The target was a protein from Alphaproteobacteria annotated as containing an extradiol ring-cleavage dioxygenase LigAB LigA subunit domain.

Target sequence: MTDYWLNKLIFELQGPDGKDQWSNDRANVIARYPLLPEVKEALLQDDIGTLLPLMNPYLMRFFLLLLGHDDQQSIALLEKFQTDNDRERLNG

Starting minibinder: QEEFEIDPNLSFEEQLKIIKELLIKNLGVSEETADIIVEAARKAIEKLNKGKGSISNMMRVEDEGEPVYMFEYAGYNNIAVTEKGKVEVL

In silico complex, binder last:
């Protein structure tokens, strides 16, 4: 299940000042949303493996571009975390 | 956050009926308001994928003192609906 407040945060970063706010004052951006503690920590640590399953795919792509990944790198990361989820589901 | 899994193997109309029942019985929403929420979600989903795909989850969350109902649709889109029928696709 995606996380409402995480998706809301990432969605609102698509605004014209979002990249600068994230680059310059990430902690302040995070503090504006009632995020779960594990989500806050993942955002602070760039823990993509924890974050991506909680985002819808359109916001996943935007977030990876925000972090500085190009289109090809972003596709590879999305495939990696989908494959990990599929592997875990098939083995469980 | 209050979450409810929706059986993705049900037809779209069956899913909407279950969602309405959950809104009324489990979340205490009036029938009139539940109809507003369900119709707003229906219209948003019909625009996104022409009725293809399935709802897998509903959750209620509070946003600035207002209840918001978020639906996970087709594994790709989140559709947030207010009790007045305002829709945001995330």
């Amino acid at each position: 299940m995606t996380d409402y407040w995480l998706n809301k945060l990432i969605f609102e970063l698509q605004g014209p000042d979002g990249k600068d706010q994230w680059s310059n004052d990430r902690a302040n951006v995070i503090a504006r949303y009632p995020l779960l503690p594990e989500v806050k920590e993942a955002l602070l640590q760039d823990d993509i493996g924890t974050l991506l399953p909680l985002m819808n795919p359109y916001l996943m792509r935007f977030f990876l571009l925000l972090l500085g990944h190009d289109d090809q790198q972003s596709i590879a990361l999305l495939e990696k975390f989908q494959t990990d989820n599929d592997r875990e589901r098939l083995n469980g | 956050q209050e979450e409810f899994e929706i059986d993705p193997n049900l037809s779209f109309e069956e899913q909407l009926k279950i969602i309405k029942e959950l809104l009324i019985k489990n979340l205490g929403v009036s029938e009139e308001t539940a109809d507003i929420i369900v119709e707003a979600a229906r219209k948003a989903i019909e625009k996104l994928n022409k009725g293809k795909g399935s709802i897998s989850n509903m959750m209620r969350v509070e946003d600035e003192g207002e209840p918001v109902y978020m639906f996970e649709y087709a594994g790709y889109n989140n559709i947030a609906v207010t009790e007045k029928g305002k829709v945001e696709v995330l």

All structures, and all gains, losses and unchanged outcomes, were estimated by computation rather than measured.

## Step 1: Gln1 and Asn57

The first changes to the binder were p.Gln1Ser and p.Asn57Arg. Gln1, in a loop, had no steady target contact, and Asn57, on strand 2, grazed target Met1. The pair scored below the starting design, which remained the current lead. The variant could not be placed confidently on the target, a result these sparse contacts did not explain.

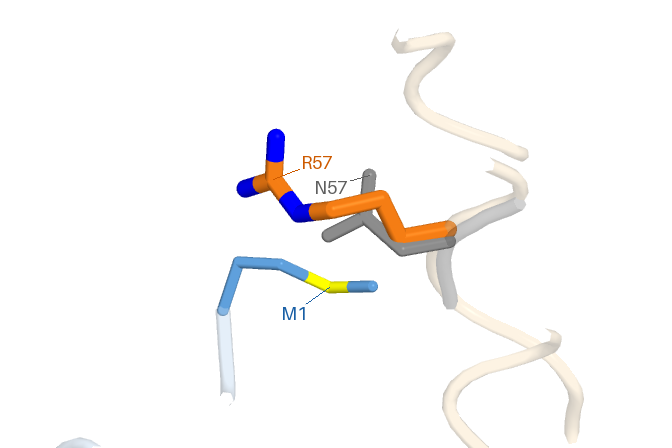
The p.Asn57Arg change near target Met1, overlaid on the earlier pose, with the old side chain gray, the new one orange and target residues blue. Only one of the repeated predictions is pictured each time, with dashes for its possible hydrogen bonds; the text counts only contacts that most of the models share.

## Step 2: Asp63 and Gly75

This step combined p.Asp63Gly and p.Gly75Ala. Asp63, on strand 2, hydrogen-bonded to target Tyr4 and packed against Tyr4 and Trp5, while loop residue Gly75 brushed target Pro57. The predicted loss was large, and no reliable complex emerged. Glycine has no side chain to meet the aromatic pair, a plausible cause, although Ala75 may have contributed.

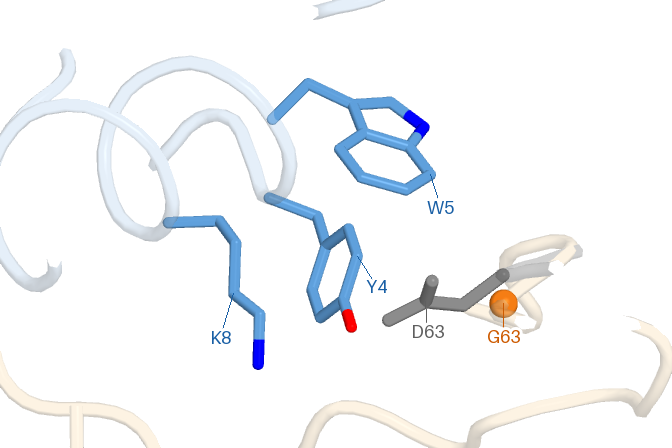
The p.Asp63Gly change, overlaid on the earlier pose, with target Tyr4, Trp5 and Lys8.

## Step 3: Asp63 and Val68

Next came p.Asp63Tyr and p.Val68Leu. Both original residues lay against target Tyr4, Val68 reaching it from strand 3. The combination was computed to be unfavorable, with an uncertain binding mode. Larger side chains may have fitted poorly around that ring, and the Asp63 carboxylate was gone.

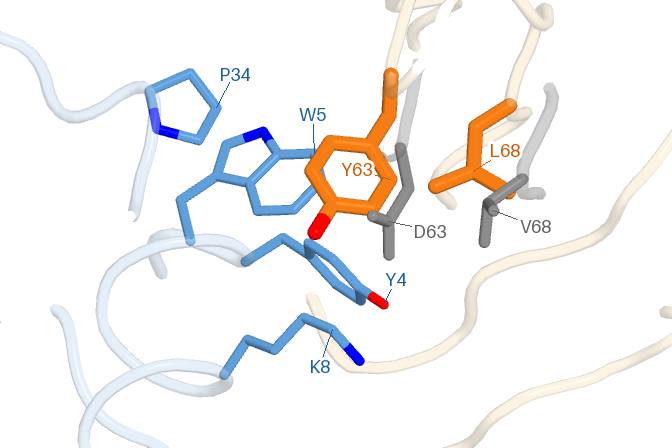
The p.Asp63Tyr and p.Val68Leu changes with target Tyr4, Trp5, Lys8 and Pro34.

## Step 4: Asp63 and Leu90

Here p.Asp63Tyr was paired with p.Leu90Ile. The binder's C-terminal Leu90 packed against target Tyr4 and Phe11, and its backbone hydrogen-bonded to target Asn56. The variant scored far below the current lead and had no dependable pose. The larger loss than in step 3 suggested that isoleucine, which branches near the backbone, suited this site poorly.

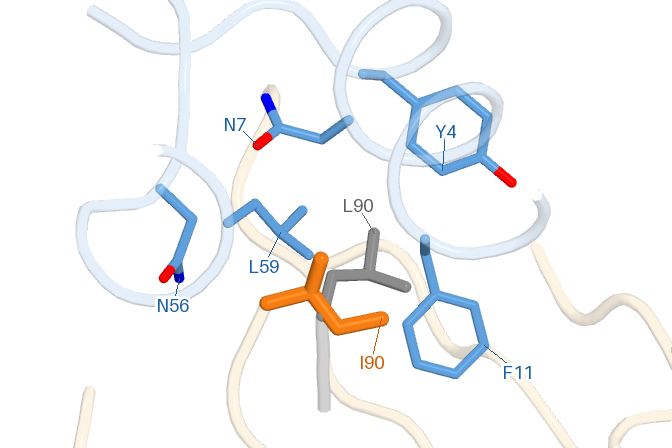
The p.Leu90Ile change with target Tyr4, Asn7, Phe11, Asn56 and Leu59.

## Step 5: Glu3 and Leu90

The changes p.Glu3Ser and p.Leu90Trp replaced a strand 1 residue resting on target Met1 and the leucine beside target Tyr4 and Phe11. They gave a predicted gain and were carried forward in the new lead.

Ser3 still touched Met1. Trp90 kept the leucine's contacts and extended them to target Asn7 and Lys8, while Lys8 exchanged its salt bridge with binder Glu88 for one with Asp63. The broad indole probably covered the target helix more fully, although its effect was not separated from that of Ser3.

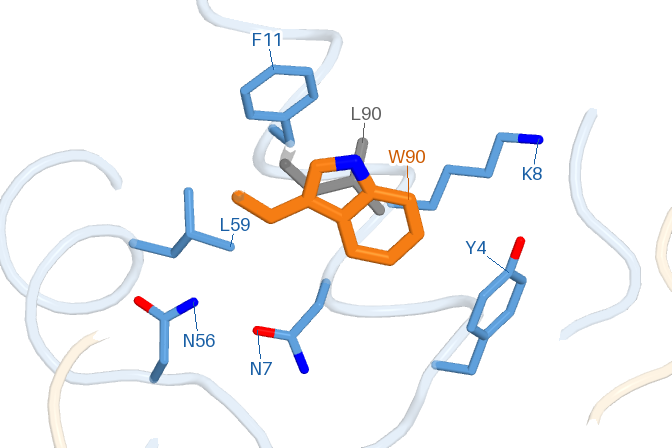
The p.Leu90Trp change with target Tyr4, Asn7, Lys8, Phe11 and Asn56.

## Step 6: Asp63 and Asn77

Asp63, now also paired with target Lys8, underwent p.Asp63Leu, alongside p.Asn77Arg on strand 4, where the asparagine lightly touched target Tyr58. A large predicted loss followed, with no trustworthy placement. Leucine is close to aspartate in size but offers neither a hydrogen bond nor a charge, which may have mattered.

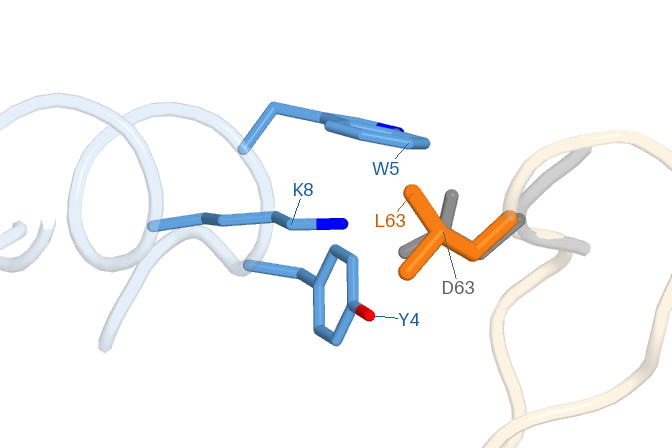
The p.Asp63Leu change, overlaid on the earlier pose, with target Tyr4, Trp5 and Lys8.

## Step 7: Met59 and Trp90

This step introduced p.Met59Phe and p.Trp90Ile. Met59, on strand 2, packed against target Met1, and Trp90 spanned target Tyr4, Asn7, Lys8 and Phe11. The pair was computed to be strongly unfavorable and left the pose unresolved. Isoleucine probably could not cover the same surface, consistent with step 4, though Phe59 was not tested separately.

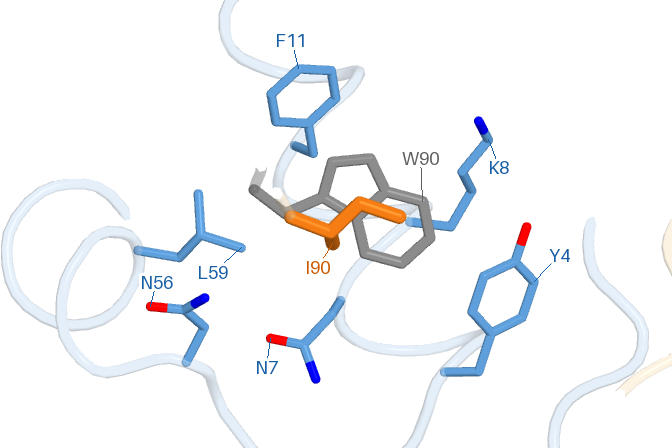
The p.Trp90Ile change with target Tyr4, Asn7, Lys8, Phe11 and Asn56.

## Step 8: Glu72 and Asn78

The changes p.Glu72Ala and p.Asn78His involved polar contacts. Glu72, on strand 3, lay against target Met1 and hydrogen-bonded to Thr2, including its backbone. Asn78, on strand 4, hydrogen-bonded to target Thr2 and Asn56. The variant scored below the current lead, without a convincing complex. Alanine lacks a polar side chain and histidine presents its polar atoms differently, so this network was probably disrupted.

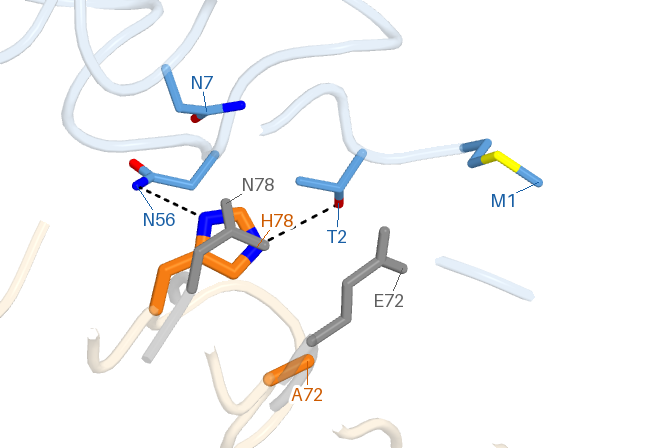
The p.Asn78His and p.Glu72Ala changes with target Met1, Thr2, Asn7 and Asn56.

## Step 9: Asp63 and Glu72

With p.Asp63Glu and p.Glu72Lys, the acid beside target Tyr4 and Lys8 was lengthened, and the one bonded to target Thr2 became basic. The outcome was a large predicted loss, and the model gave no firm placement. Lysine cannot accept hydrogen bonds as a carboxylate does, and Glu63 may have been too long. Either could have accounted for the result.

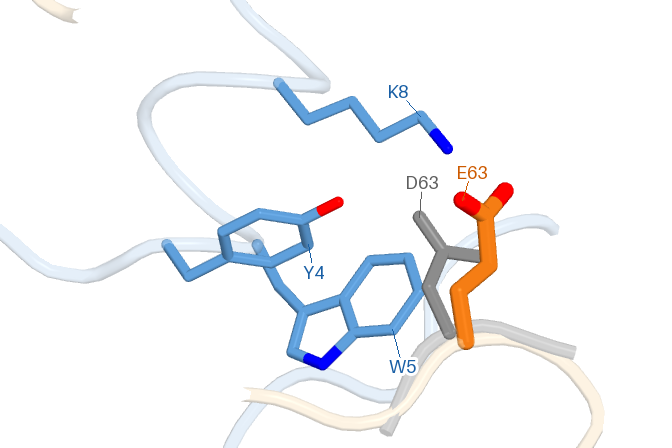
The p.Asp63Glu change, overlaid on the earlier pose, with target Tyr4, Trp5 and Lys8.

## Step 10: Glu62 and Val68

Before p.Glu62Tyr and p.Val68Ala, strand 2 residue Glu62 skimmed target Trp5 and Val68 packed against target Tyr4. The variant scored far below the current lead, and its binding mode was undefined. Together with step 3, this hinted that valine was well sized for Tyr4, although both tests included another change.

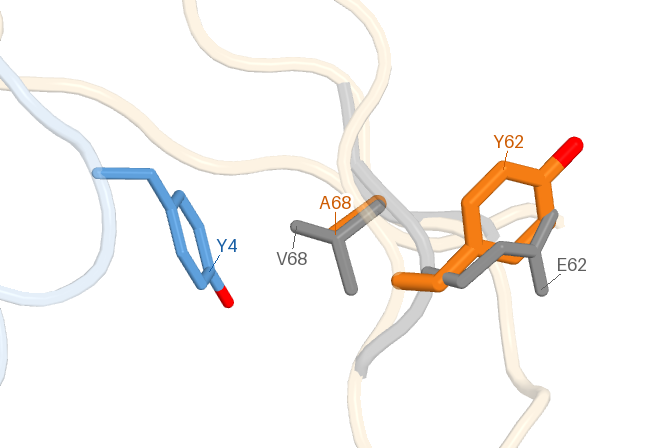
The p.Glu62Tyr and p.Val68Ala changes, overlaid on the earlier pose, with target Tyr4.

## Step 11: Ser56 and Asn57

Neighbors on strand 2 were altered by p.Ser56Thr and p.Asn57Arg. Ser56 had no persistent target contact, while Asn57 now packed against target Met1. The pair was computed to be favorable and entered the current lead.

Thr56 stayed clear of the target and Arg57 retained Met1. Binder Glu72 gained packing against target Thr2, while binder Met59 and Tyr76 lost their contacts with Met1 and Pro57, respectively. Threonine may have stabilized the strand, as β-branched residues often do. Arg57 had accompanied a loss in step 1, so its value apparently depended on context.

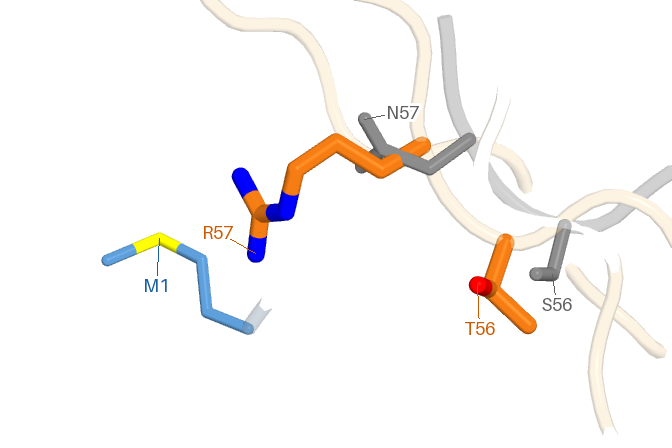
The p.Asn57Arg and p.Ser56Thr changes with target Met1.

## Step 12: Glu72 and Asn77

The next pair was p.Glu72Gln and p.Asn77Tyr. Glu72 engaged target Met1 and Thr2, and Asn77 packed against target Tyr58. A large loss was predicted.

Gln72 kept a hydrogen bond and packing with Thr2 but lost the Thr2 backbone and Met1, and Tyr77 found no steady partner. Binder Asn78 switched its hydrogen bond from target Asn56 to Asn7, and binder Tyr76 regained Pro57. An amide apparently could not fully replace the carboxylate, though the change at 77 may also have disturbed the network.

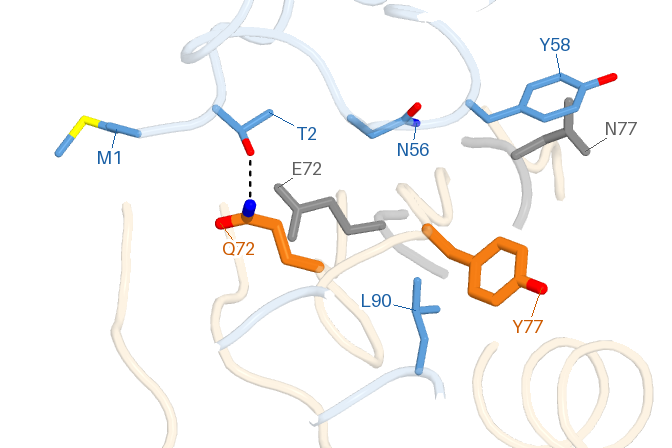
The p.Glu72Gln and p.Asn77Tyr changes with target Met1, Thr2, Asn56 and Tyr58.

## Step 13: Gln1 and Ala80

This step joined p.Gln1Ser to p.Ala80Val on strand 4. Neither original residue contacted the target consistently. The variant scored above the current lead and replaced it. Ser1 remained out of contact, while Val80 just reached target Tyr4. Valine may have supported the strand or the packing around Tyr4, but so light a contact did not establish the cause.

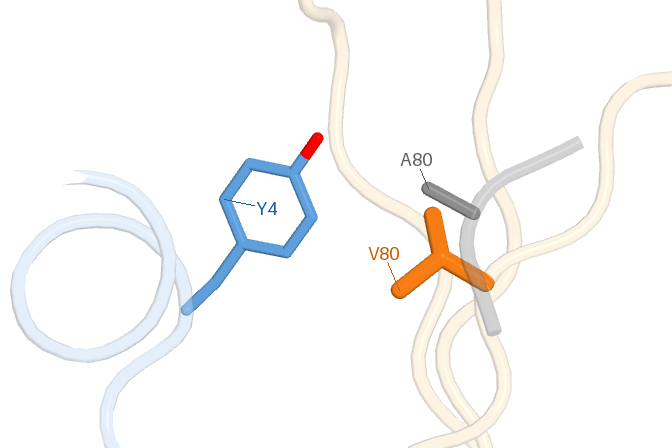
The p.Ala80Val change with target Tyr4.

## Step 14: Ala74 and Val89

In p.Ala74Phe and p.Val89Ile, the loop alanine had no lasting target contact and the strand 5 valine grazed target Phe11. The prediction was essentially unchanged, and the current lead was kept. Phe74 packed against target Asn85 and Asp86, while Ile89 still only grazed Phe11. An aromatic ring probably had little to gain from those polar residues.

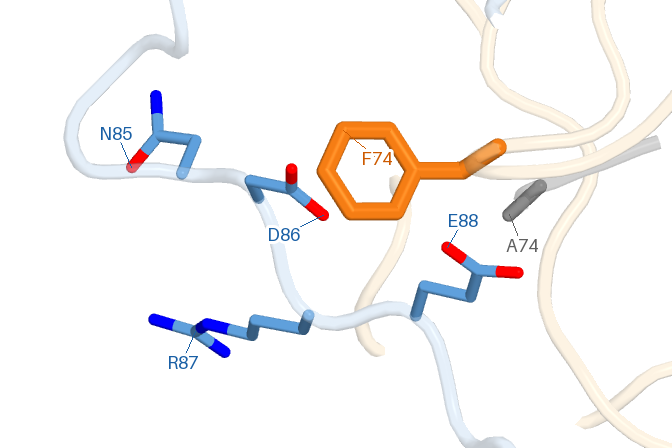
The p.Ala74Phe change with target Asn85, Asp86, Arg87 and Glu88.

## Step 15: Asp63 and Gly75

The changes p.Asp63Met and p.Gly75Ile replaced the aspartate serving target Tyr4, Trp5 and Lys8 and the glycine near target Pro57. They were computed to be strongly unfavorable, and no credible pose was obtained. Methionine could not supply the polar interactions, and isoleucine may have strained a loop suited to glycine.

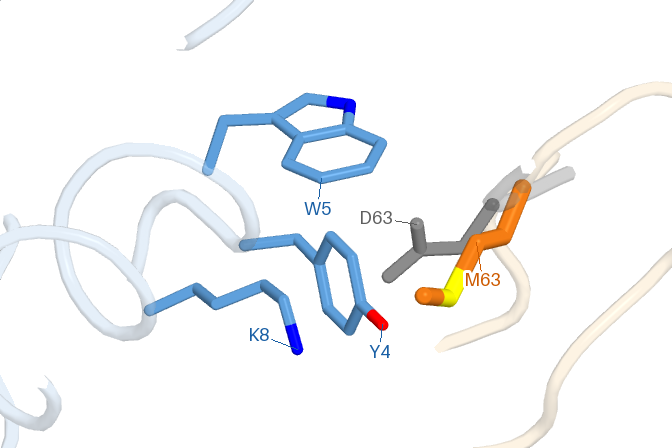
The p.Asp63Met change with target Tyr4, Trp5 and Lys8.

## Step 16: Glu5 and Ala74

Neither residue replaced by p.Glu5Ile, on strand 1, and p.Ala74Glu, in a loop, touched the target steadily. The variant scored about level with the current lead and was not adopted. The new residues also formed no steady contacts, which probably explained the tolerance.

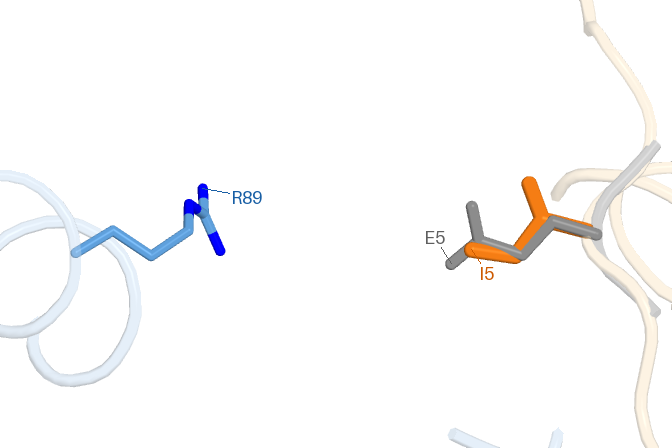
The p.Glu5Ile change with target Arg89.

## Step 17: Glu5 and Asn77

Here p.Glu5Phe, at a position without regular target contact, accompanied p.Asn77Leu, at the contact with target Tyr58. The result was a predicted loss.

Phe5 stayed out of contact, while Leu77 left Tyr58 and brushed target Asn56. Binder Met70 and Tyr76 picked up target Thr2 and Pro57, respectively, and binder Asn78 again switched from Asn56 to Asn7. The resemblance to step 12 suggested that Asn77 helped to position its neighbor.

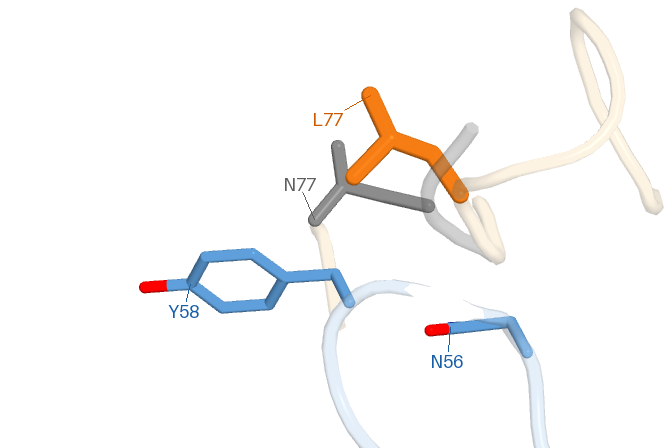
The p.Asn77Leu change with target Asn56 and Tyr58.

## Step 18: Asp63 and Glu72

The changes p.Asp63Ser and p.Glu72Trp replaced the acids engaging target Tyr4, Trp5 and Lys8, and target Thr2, respectively. The variant scored far below the current lead.

The pose shifted. Ser63 kept its hydrogen bond and packing with Tyr4 but lost Trp5 and Lys8. Trp72 left Thr2 for target Asp3, Met55 and Asn56, and binder Arg57 exchanged Met1 for a salt bridge with Asp3. The new contacts apparently did not compensate for those lost.

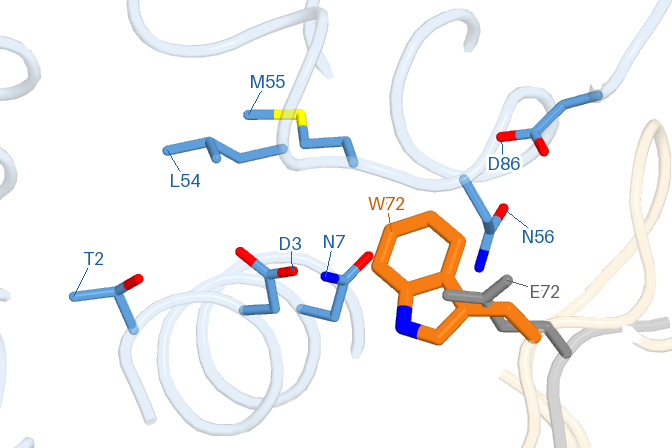
The p.Glu72Trp change with target Thr2, Asp3, Met55 and Asn56.

## The resulting design

The best design came from step 13 and carried p.Gln1Ser, p.Glu3Ser, p.Ser56Thr, p.Asn57Arg, p.Ala80Val and p.Leu90Trp. It scored far above the starting design, with a confidently predicted interface.

Final sequence: SESFEIDPNLSFEEQLKIIKELLIKNLGVSEETADIIVEAARKAIEKLNKGKGSITRMMRVEDEGEPVYMFEYAGYNNIVVTEKGKVEVW

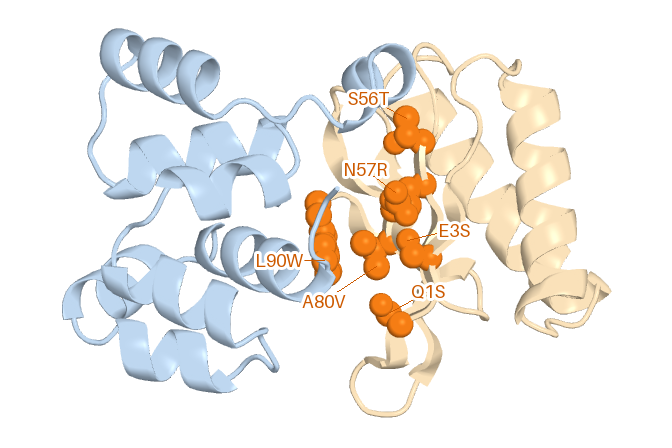
The final complex, with the target pale blue, the binder pale orange and side chains differing from the start as orange spheres.

The predictions favored a binder that surrounded target Tyr4 with nonpolar side chains (Val61, Val68 and Met70) and laid a broad aromatic residue, Trp90, across target Tyr4, Asn7, Lys8 and Phe11. They also favored precise polar contacts: a short acid at binder position 63 for target Tyr4 and Lys8, glutamate at 72 for target Thr2, and asparagines at 77 and 78 for target Tyr58 and Asn56. Binder Arg57 covered target Met1, while positions 5 and 74 tolerated some variation.

The predictions argued against replacing Asp63, Glu72, Asn77 or Asn78, resizing Val68, or placing isoleucine at 90. Every such variant was computed to be unfavorable, although each carried a second change, so these preferences remained inferences from paired substitutions.